# Minibinder review: a helix-turn-helix protein from Anatilimnocola aggregata

Target, a helix-turn-helix protein or one domain of it: MSLEDQLRTAIKDSGQPGLAIAKATGVSQPAISRFLSGEDIRFSAASKLAEYFGLELRPVDQKAKKPAPKR

Starting binder, 94 residues: MSEEERRRLLERYRRLSREVWREYRGEPDPVDLFMKEFVRRAGLELIPPSDSTEELEVLIEALEEEGHPAARELARIARRVLERRRRREAAAAQ

Here is the predicted structure of the unmutated complex.
Amino acid sequence: MSLEDQLRTAIKDSGQPGLAIAKATGVSQPAISRFLSGEDIRFSAASKLAEYFGLELRPVDQKAKKPAPKR
Amino acid sequence: MSEEERRRLLERYRRLSREVWREYRGEPDPVDLFMKEFVRRAGLELIPPSDSTEELEVLIEALEEEGHPAARELARIARRVLERRRRREAAAAQ
């Protein structure tokens, strides 16, 4: 699942109207509406939306592969 | 994280930054394109806060050492994440 899909899901699950999100984040309501319809969004706007929903952009521990099987 | 693991991760981020920037620096909107592609290739995700900041600190170090504007912008965004976490941790320690 892409970072954009993760963010779209968070916005939809919040149940908040786009105008309320726009007021809280400074991201324009038209940009939010287009993003929810499947269009691209600027990375800086995506980061502001993520912050509002309590999400952090961070590395995932991809080095934490499953240890060798125990016997 | 061990010093060896830290060094390897730092080198990985530096190499990735140079590779992605070389690919996109000629595009009309290279900063936005760089950040999106770097994030995808580096395996960064939007996840709830955690106590660990070490990998994020390595990422910021790598990006700030890069001499191109896209790395500086992504580092700025990542640093806001780190600063919010550190303020939260400082408040919890009182």

The site combined a helical face of the target, including Leu3, Phe43, Ala50 and Glu51, with a strand running from Glu56 to Pro59 and a loop bearing Asp40, Ile41 and Arg42. The starting binder paired its own strand with the target's, reached the loop and Phe43 with its second helix, and bordered the site with its third and fourth helices.

All structures and binding changes here were computed by a model, and none was measured. Each round modified the baseline, the best design up to that point.

## 1. Leu44→Met

Leu44, on the binder's strand, lay against target Leu57, Arg58 and Pro59. Modeling suggested that, upon Leu44→Met, the binder gained a great deal of affinity, and this variant became the baseline.

Methionine touched the same residues, so the contacts alone did not explain the gain. Its longer, flexible, unbranched side chain may have fitted that surface more closely.

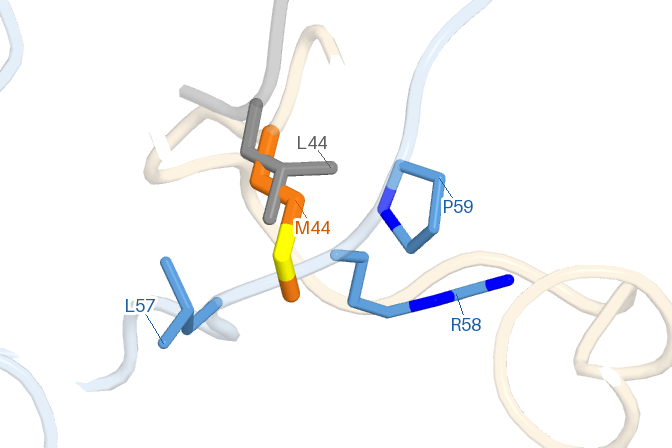
Leu44→Met beside target Leu57, Arg58 and Pro59, with the old side chain gray, the new one orange and target residues blue. Throughout, dashed lines are the polar contacts of just the one model drawn; the discussion ignores those that don't recur across predictions.

## 2. Glu45→Ala, Ile47→Leu, Ser52→Glu

Binder Glu45 and Ile47 paired through their backbones with target Arg58 and Glu56, respectively, and both touched target Val60. Binder Ser52, in a loop, made a backbone hydrogen bond to target Arg58. This triple variant was predicted to be a weaker binder than the baseline and was dropped.

The strand pairing survived, and Leu47 added contact with target Arg58. However, Ala45 lost target Val60, Glu52 had no steady contact, and binder Leu56 left target Pro59. This round alone could not assign the loss to any one substitution.

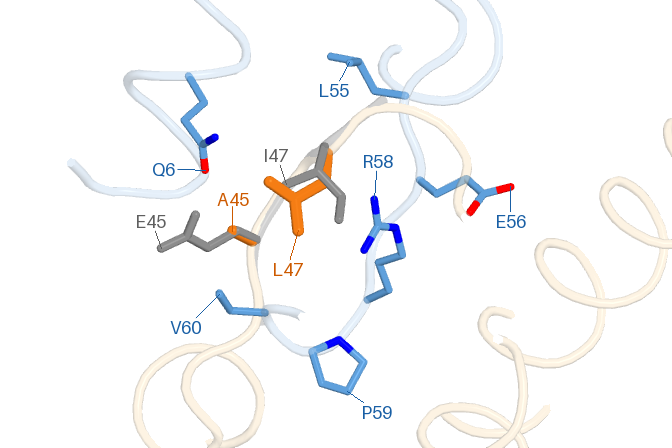
Glu45→Ala and Ile47→Leu near target Glu56, Arg58 and Val60.

## 3. Lys36→Gln

Lys36, in the binder's second helix, formed a salt bridge with target Asp40, hydrogen-bonded to the backbone of target Ile41 and rested on target Arg42 and Phe43. Lys36→Gln seemed highly unfavorable to predicted binding, so lysine stayed.

Glutamine kept only the contact with target Phe43. Shorter and uncharged, it probably could not replace an amine that served both a carboxylate and a backbone carbonyl.

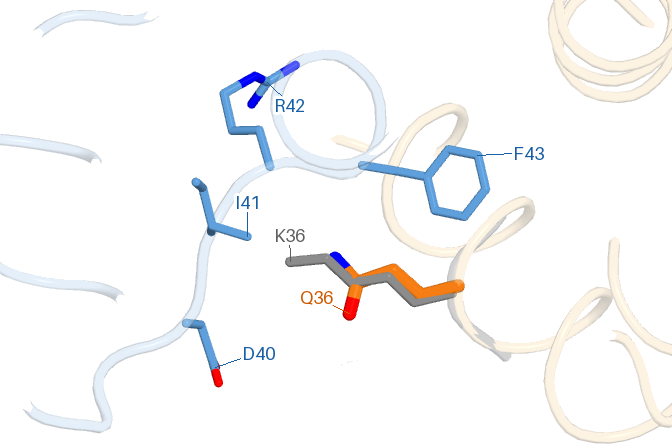
Lys36→Gln beside target Asp40, Ile41, Arg42 and Phe43.

## 4. Leu46→Phe, Val81→Ile

Leu46, on the binder's strand, sat among target Leu3, Leu7, Ala50, Leu55 and Leu57, with a backbone hydrogen bond to target Gln6. Val81, in the binder's fourth helix, touched target Glu56 and Arg58. This pair's computed binding was weaker than the baseline's, and it was not kept.

Phe46 reached target Phe43, Ala46 and Ser47 but lost Leu7 and Gln6, while Ile81 traded target Arg58 for Leu57. The ring may have been too bulky to sit as leucine had, though Ile81 could have contributed.

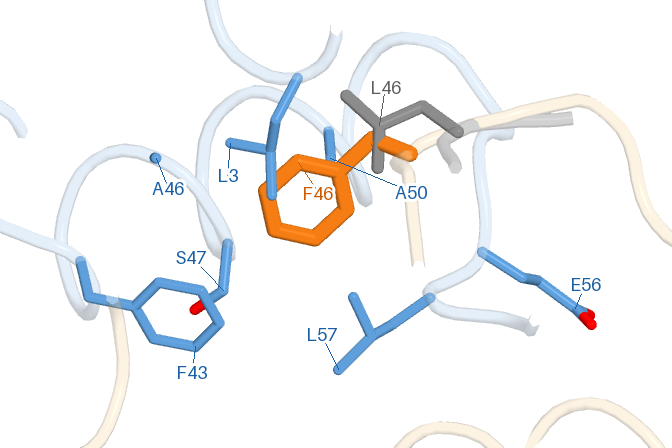
Leu46→Phe among target Leu3, Phe43, Ala50 and Leu57.

## 5. Val39→Leu, Leu74→Val, Arg88→Ala

Binder Val39 and Leu74 both touched target Phe43, and Val39 also met target Leu57. Binder Arg88 formed a salt bridge with target Glu56. With these substitutions, predicted affinity went sharply down, and the baseline stood.

The model could not place this variant reliably. Reshaping the cover over target Phe43 and removing a salt bridge were both plausible causes.

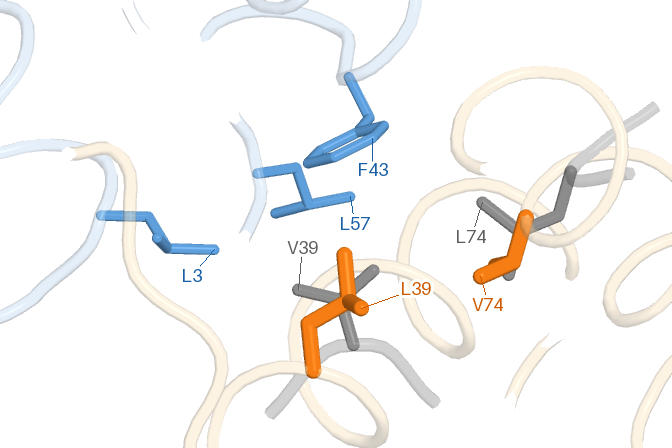
Val39→Leu and Leu74→Val near target Leu3, Phe43 and Leu57.

## 6. Met44→Ile, Ile47→Val

On the binder's strand, Met44 covered target Leu57, Arg58 and Pro59, while Ile47 paired with target Glu56 and touched Val60. Modeling suggested a large loss of affinity upon these substitutions, and neither was kept.

Ile44 no longer reached target Pro59, Val47 traded target Val60 for Arg58, and binder Val39 lost target Leu57. Branched residues generally suit strands, but these shorter ones may have lacked the necessary reach.

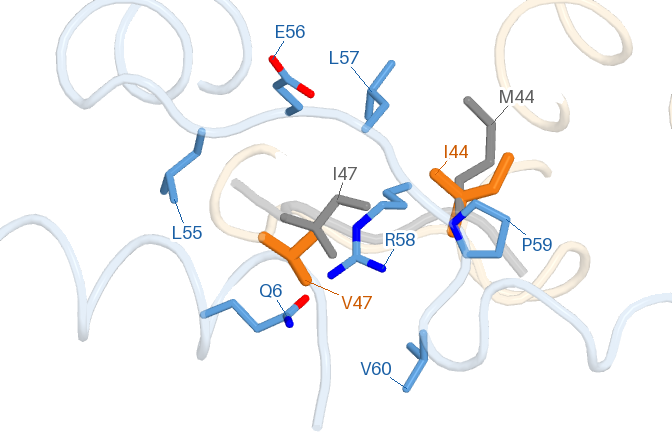
Met44→Ile and Ile47→Val along the target segment from Leu55 to Val60.

## 7. Glu45→Ala, Ser52→Glu

Binder Glu45 paired with the backbone of target Arg58 and touched Val60, and binder Ser52 made its backbone hydrogen bond to the same arginine. This variant was predicted to be a stronger binder than the baseline and replaced it.

Both positions kept their contacts, leaving the gain without a clear explanation. The comparison with round 2 was more informative: that variant differed only by Ile47→Leu, so leucine at binder position 47 accounted for its poorer prediction in this background.

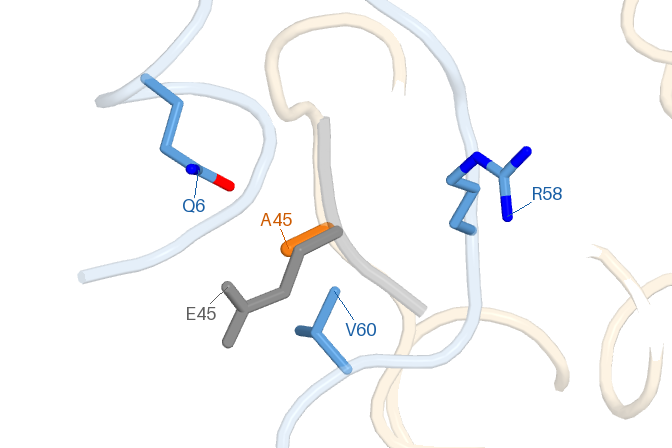
Glu45→Ala near target Gln6, Arg58 and Val60.

## 8. Lys36→Met, Met44→Trp, Ile47→Lys

Binder Lys36 engaged target Ile41, Arg42 and Phe43. Binder Met44 lay along target Leu57 to Pro59, and Ile47 paired with target Glu56 while touching Arg58 and Val60. Together, the substitutions appeared very unfavorable to modeled binding and were discarded.

The binder shifted on the target. Met36 lost target Ile41 and Arg42, Lys47 lost target Val60, and Trp44 kept methionine's partners. Removing the amine at position 36 probably hurt, as in round 3, although the other substitutions may have shared the blame.

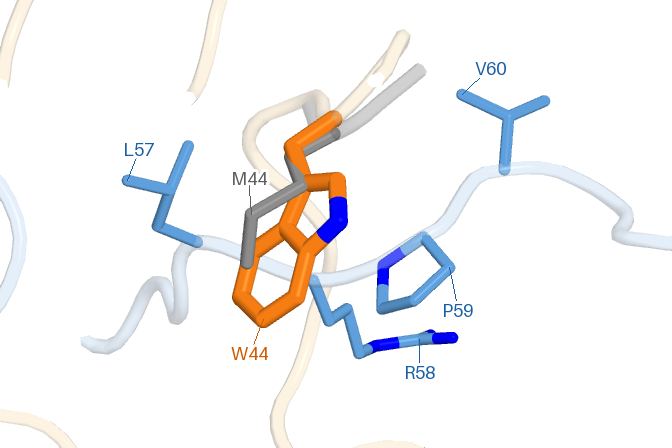
Met44→Trp beside target Leu57, Arg58, Pro59 and Val60.

## 9. Asp51→Glu, Glu65→Ala, Arg85→Ala

Binder Asp51 and Glu65 had no lasting target contact. Arg85, in the binder's fourth helix, formed a salt bridge with target Glu56 but also lay near the positive charge of target Arg58. The computed binding of this variant was stronger than the baseline's, so all three substitutions were carried forward.

Ala85 only grazed target Arg58, and the other two positions remained out of contact. Binder Leu46, Leu56 and Arg80 gained side-chain contact with target Gln6, Arg58 and Glu51, respectively. Relieving repulsion may have outweighed the lost salt bridge, but Arg85→Ala was not tested alone.

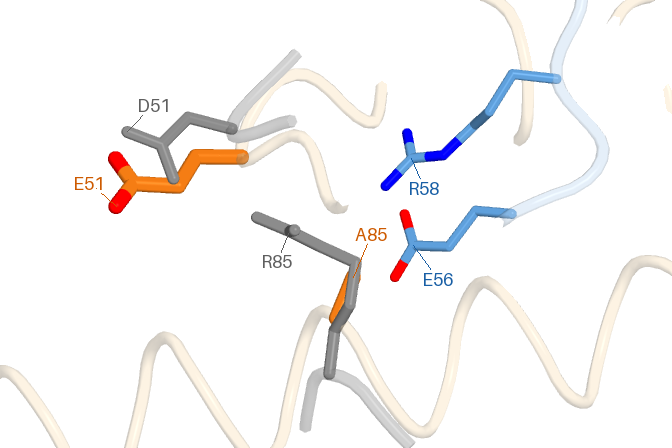
Arg85→Ala and Asp51→Glu with target Glu56 and Arg58.

## 10. Arg40→Phe, Leu46→Ala, Leu59→Ile

Binder Arg40 had no steady target partner, Leu46 filled the hydrophobic pocket around target Leu3, Leu7 and Leu57, and binder Leu59 just brushed target Pro59. Predicted affinity fell steeply with these substitutions, leaving the baseline unchanged.

No dependable binding arrangement emerged. Alanine would have left much of the pocket empty, but the accompanying substitutions prevented a firm attribution.

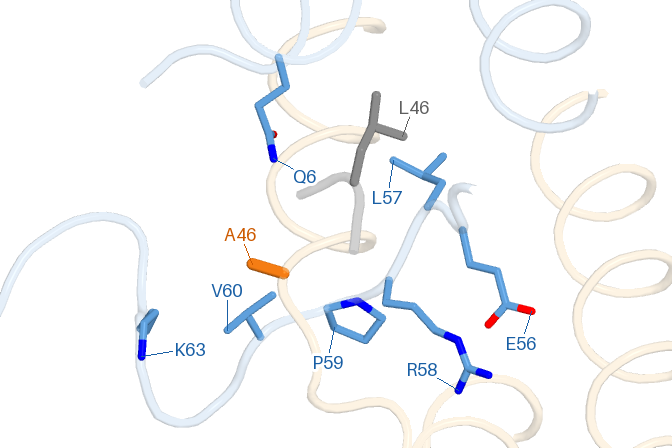
Leu46→Ala, overlaid on the earlier design's pose, near target Gln6, Glu56, Leu57 and Arg58.

## 11. Arg40→Tyr

Arg40, in the binder's second helix, made no consistent contact with the target. Modeling suggested that, upon Arg40→Tyr, the binder lost much of its affinity, so arginine stayed.

The model again found no reliable placement, which the old contacts did not explain. An aromatic ring may have disturbed the local structure, or the arginine's charge may have mattered at a distance. The result also made Phe40 a suspect in round 10.

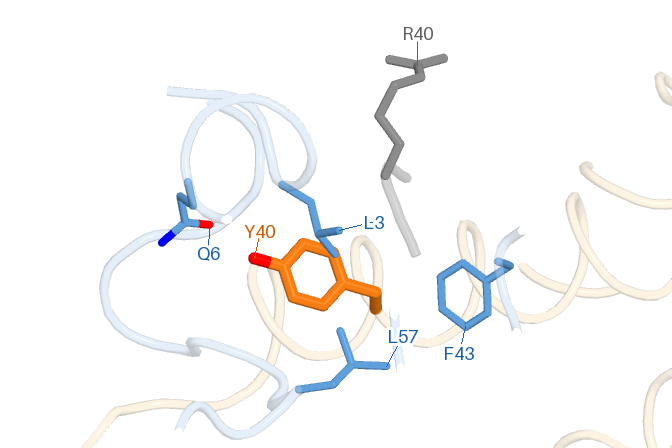
Arg40→Tyr, overlaid on the earlier design's pose, with target Leu3, Gln6, Phe43 and Leu57.

## 12. Asp32→Glu, Leu46→Thr, Leu59→Ser

Asp32, in the binder's second helix, hydrogen-bonded to the backbone of target Phe43. Binder Leu46 occupied the pocket, and Leu59 lay at the edge of target Pro59. This variant was predicted to be a far weaker binder than the baseline and was dropped.

Its position on the target was uncertain. Threonine was small and polar for a hydrophobic pocket, and the longer glutamate may have misplaced the carboxylate that met the target's backbone.

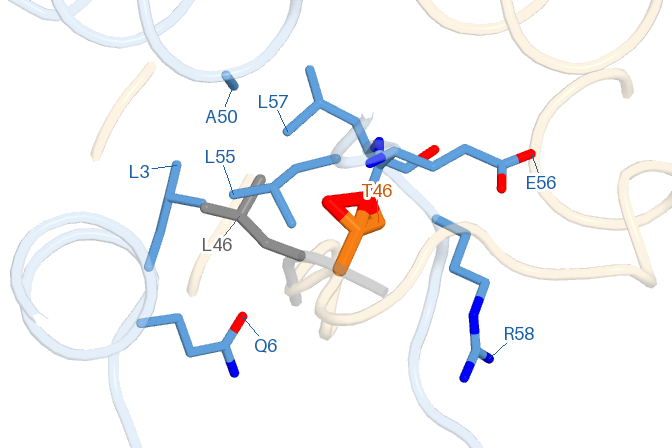
Leu46→Thr among target Leu3, Ala50, Leu55 and Leu57.

## 13. Asp32→Pro, Arg40→Phe, Ile77→Val

Binder Asp32 bonded to the backbone of target Phe43, Ile77 touched that residue from the fourth helix, and binder Arg40 had no regular partner. The combination seemed strongly unfavorable to predicted binding and was not kept.

No trustworthy complex was obtained. Proline removed the hydrogen-bonding side chain and could have strained the helix, while an aromatic residue at position 40 was already suspect.

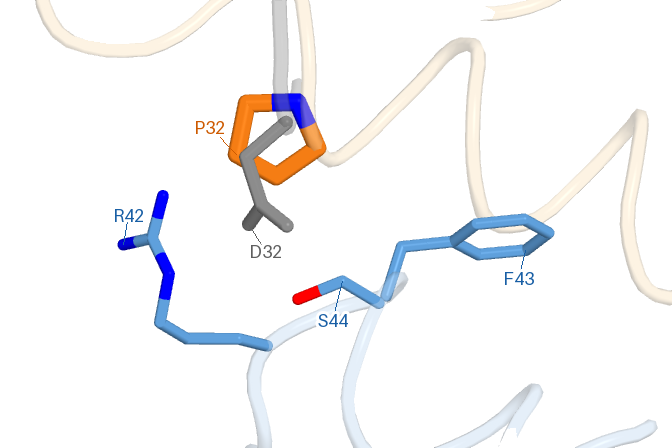
Asp32→Pro, overlaid on the earlier design's pose, beside target Arg42, Phe43 and Ser44.

## 14. Met35→Ala, Pro49→Ala, Arg88→Lys

Binder Met35 touched target Phe43, and Pro49, in a loop, touched target Glu56. Binder Arg88 formed a salt bridge with that glutamate while lying near target Arg58. This variant's computed binding was weaker than the baseline's, which remained in place.

Both alanines kept their partners, presumably over less area, but Lys88 made no steady contact. Thinner packing and the missing salt bridge could each have contributed.

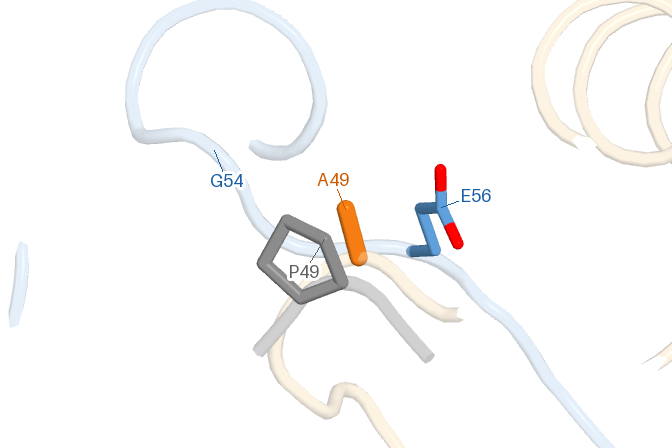
Pro49→Ala near target Gly54 and Glu56.

## 15. Met35→Val, Arg40→Gln, Ile77→Thr

Binder Met35 and Ile77 flanked target Phe43, while binder Arg40 lacked a stable contact. Predicted affinity went down with these substitutions, and they were set aside.

Val35 and Thr77 still touched target Phe43, but binder Lys36 and Val39 lost it, and Lys36 gained a salt bridge with target Glu4. Smaller side chains may have loosened the enclosure around the ring. Gln40 made no steady contact but, unlike the aromatic replacements, allowed a defined complex.

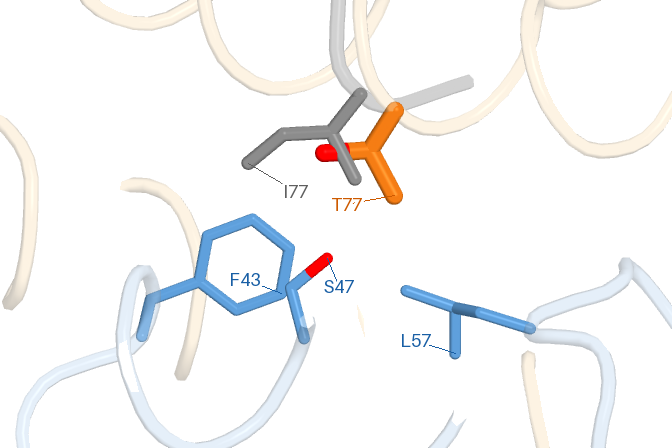
Ile77→Thr near target Phe43, Ser47 and Leu57.

## 16. Ala45→Phe, Arg84→Lys

Binder Ala45 paired with the backbone of target Arg58 and touched Val60, and binder Arg84 formed a salt bridge with target Glu51. Modeling suggested that the binder roughly retained its affinity upon these substitutions, so the baseline was kept.

Phe45 preserved the pairing and added target Gln6, while Lys84 preserved the salt bridge. Both positions appeared tolerant, unless opposing effects canceled.

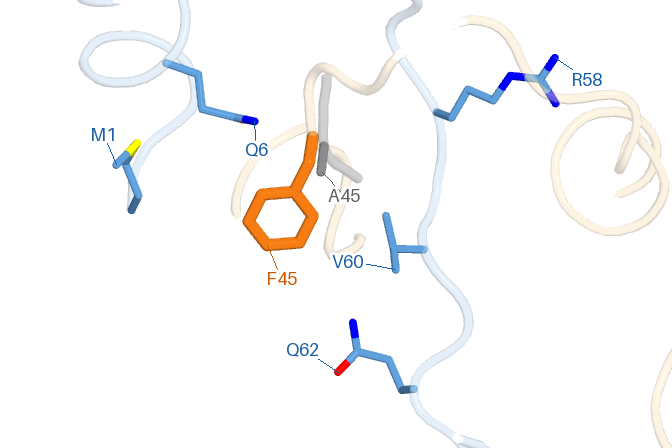
Ala45→Phe near target Gln6, Arg58 and Val60.

## 17. Asp32→Glu, Val39→Ile, Met44→Ser

Binder Asp32 bonded to the backbone of target Phe43, Val39 sat against target Phe43 and Leu57, and Met44 covered target Leu57 to Pro59. This variant was predicted to be a much weaker binder than the baseline and was discarded.

The model settled on no clear placement. Serine gave up most of the hydrophobic surface at position 44, a likely cost given that position's sensitivity in round 1, though the other substitutions were not isolated.

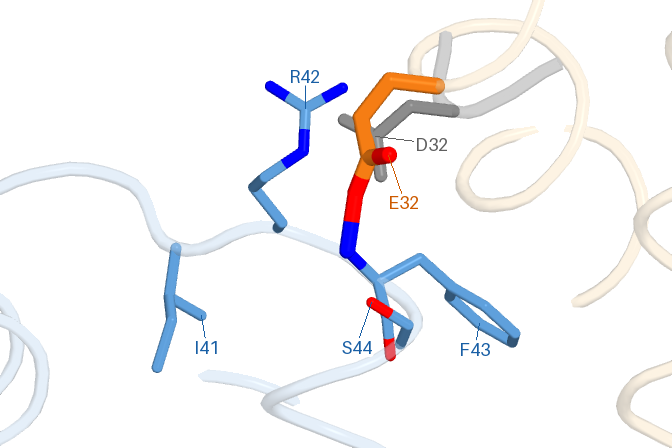
Asp32→Glu beside target Ile41, Arg42, Phe43 and Ser44.

## 18. Leu56→Pro

Leu56, in the binder's third helix, rested against target Arg58 and Pro59. Leu56→Pro appeared highly unfavorable to modeled binding, so leucine stayed.

Proline only skimmed the target's strand, and binder Val39, Leu46 and Ile47 lost contact with target Leu57, Gln6 and Arg58, respectively, despite some new contacts elsewhere. Proline probably both removed packing and distorted the helix.

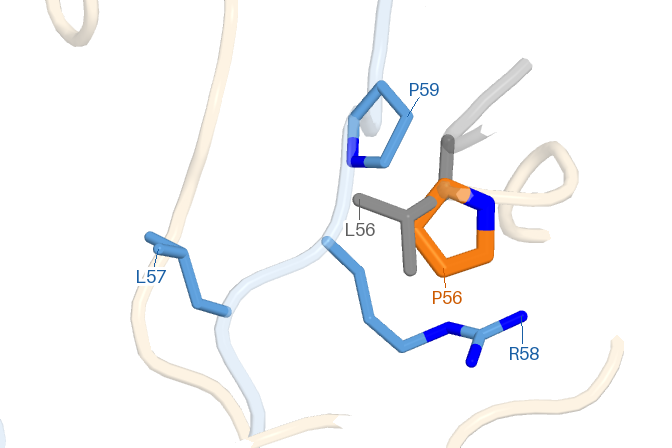
Leu56→Pro beside target Leu57, Arg58 and Pro59.

## 19. Asp29→Asn, Asp32→Ser, Leu74→Tyr

Binder Asp29, in a loop, formed a salt bridge with target Arg42. Binder Asp32 bonded to the backbone of target Phe43, and Leu74 touched the same residue. This variant's computed binding was far weaker than the baseline's, and it was not kept.

Asn29 lost the salt bridge, Ser32 made only glancing contact, and Tyr74 moved to target Leu57. Binder Lys36 also left target Ile41, Arg42 and Phe43. Losing both carboxylates may have released the target's loop, although the bulky tyrosine could also have displaced it.

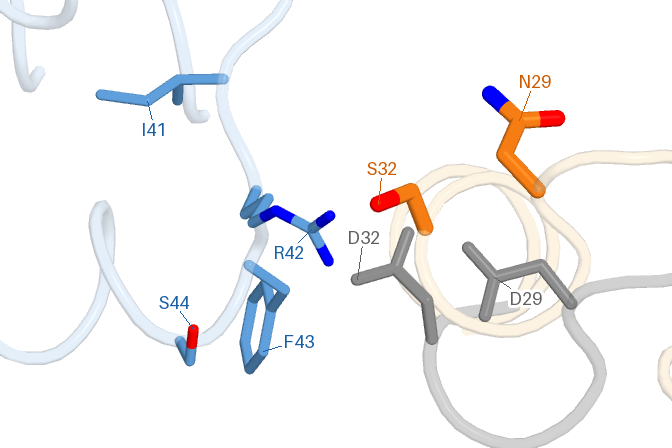
Asp32→Ser and Asp29→Asn near target Ile41, Arg42, Phe43 and Ser44.

## The final design

The best design came from round 9 and carried Leu44→Met, Glu45→Ala, Asp51→Glu, Ser52→Glu, Glu65→Ala and Arg85→Ala. It was predicted to bind far better than the starting binder, with a confidently modeled interface.

Final binder: MSEEERRRLLERYRRLSREVWREYRGEPDPVDLFMKEFVRRAGMALIPPSEETEELEVLIEALEAEGHPAARELARIARRVLERARRREAAAAQ

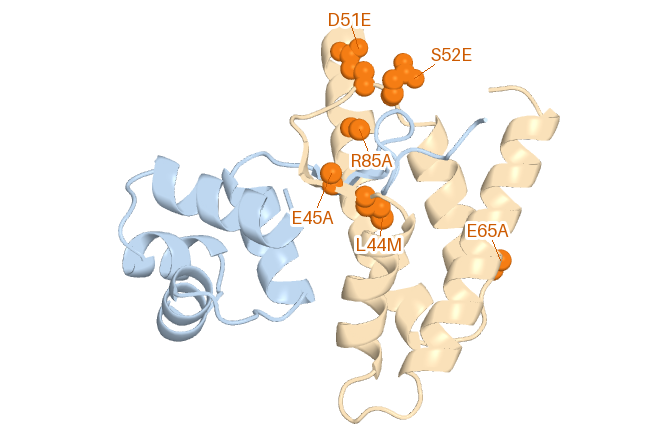
The whole final complex, with the target pale blue, the binder pale orange and side chains that differ from the start as orange spheres.

## What the predictions favored

The predictions favored a binder strand paired with target Glu56 and Arg58. Along that strand, they preferred flexible, hydrophobic methionine at 44, leucine in the pocket at 46, and isoleucine over leucine at 47. Position 45 worked mainly through its backbone and accepted very different side chains. Binder Leu56 supported the target's strand from the third helix.

Around target Phe43, the favored designs kept the aliphatic side chains of binder Met35, Val39, Leu74 and Ile77, though these were only changed in combinations. The target's adjoining loop was best served by binder Lys36, reaching Asp40 and the Ile41 backbone, together with binder Asp29 facing Arg42 and Asp32 at the Phe43 backbone. Positive side chains at binder positions 80 and 84 suited target Glu51, and binder Arg88 suited target Glu56, while the best design had alanine at 85, close to target Arg58.

Single substitutions argued most clearly against glutamine at binder position 36, tyrosine at 40 and proline at 56. Combined substitutions also argued, less certainly, against resizing Leu46, shortening Met44, removing the aspartates at 29 and 32, or thinning the hydrophobic cover over target Phe43.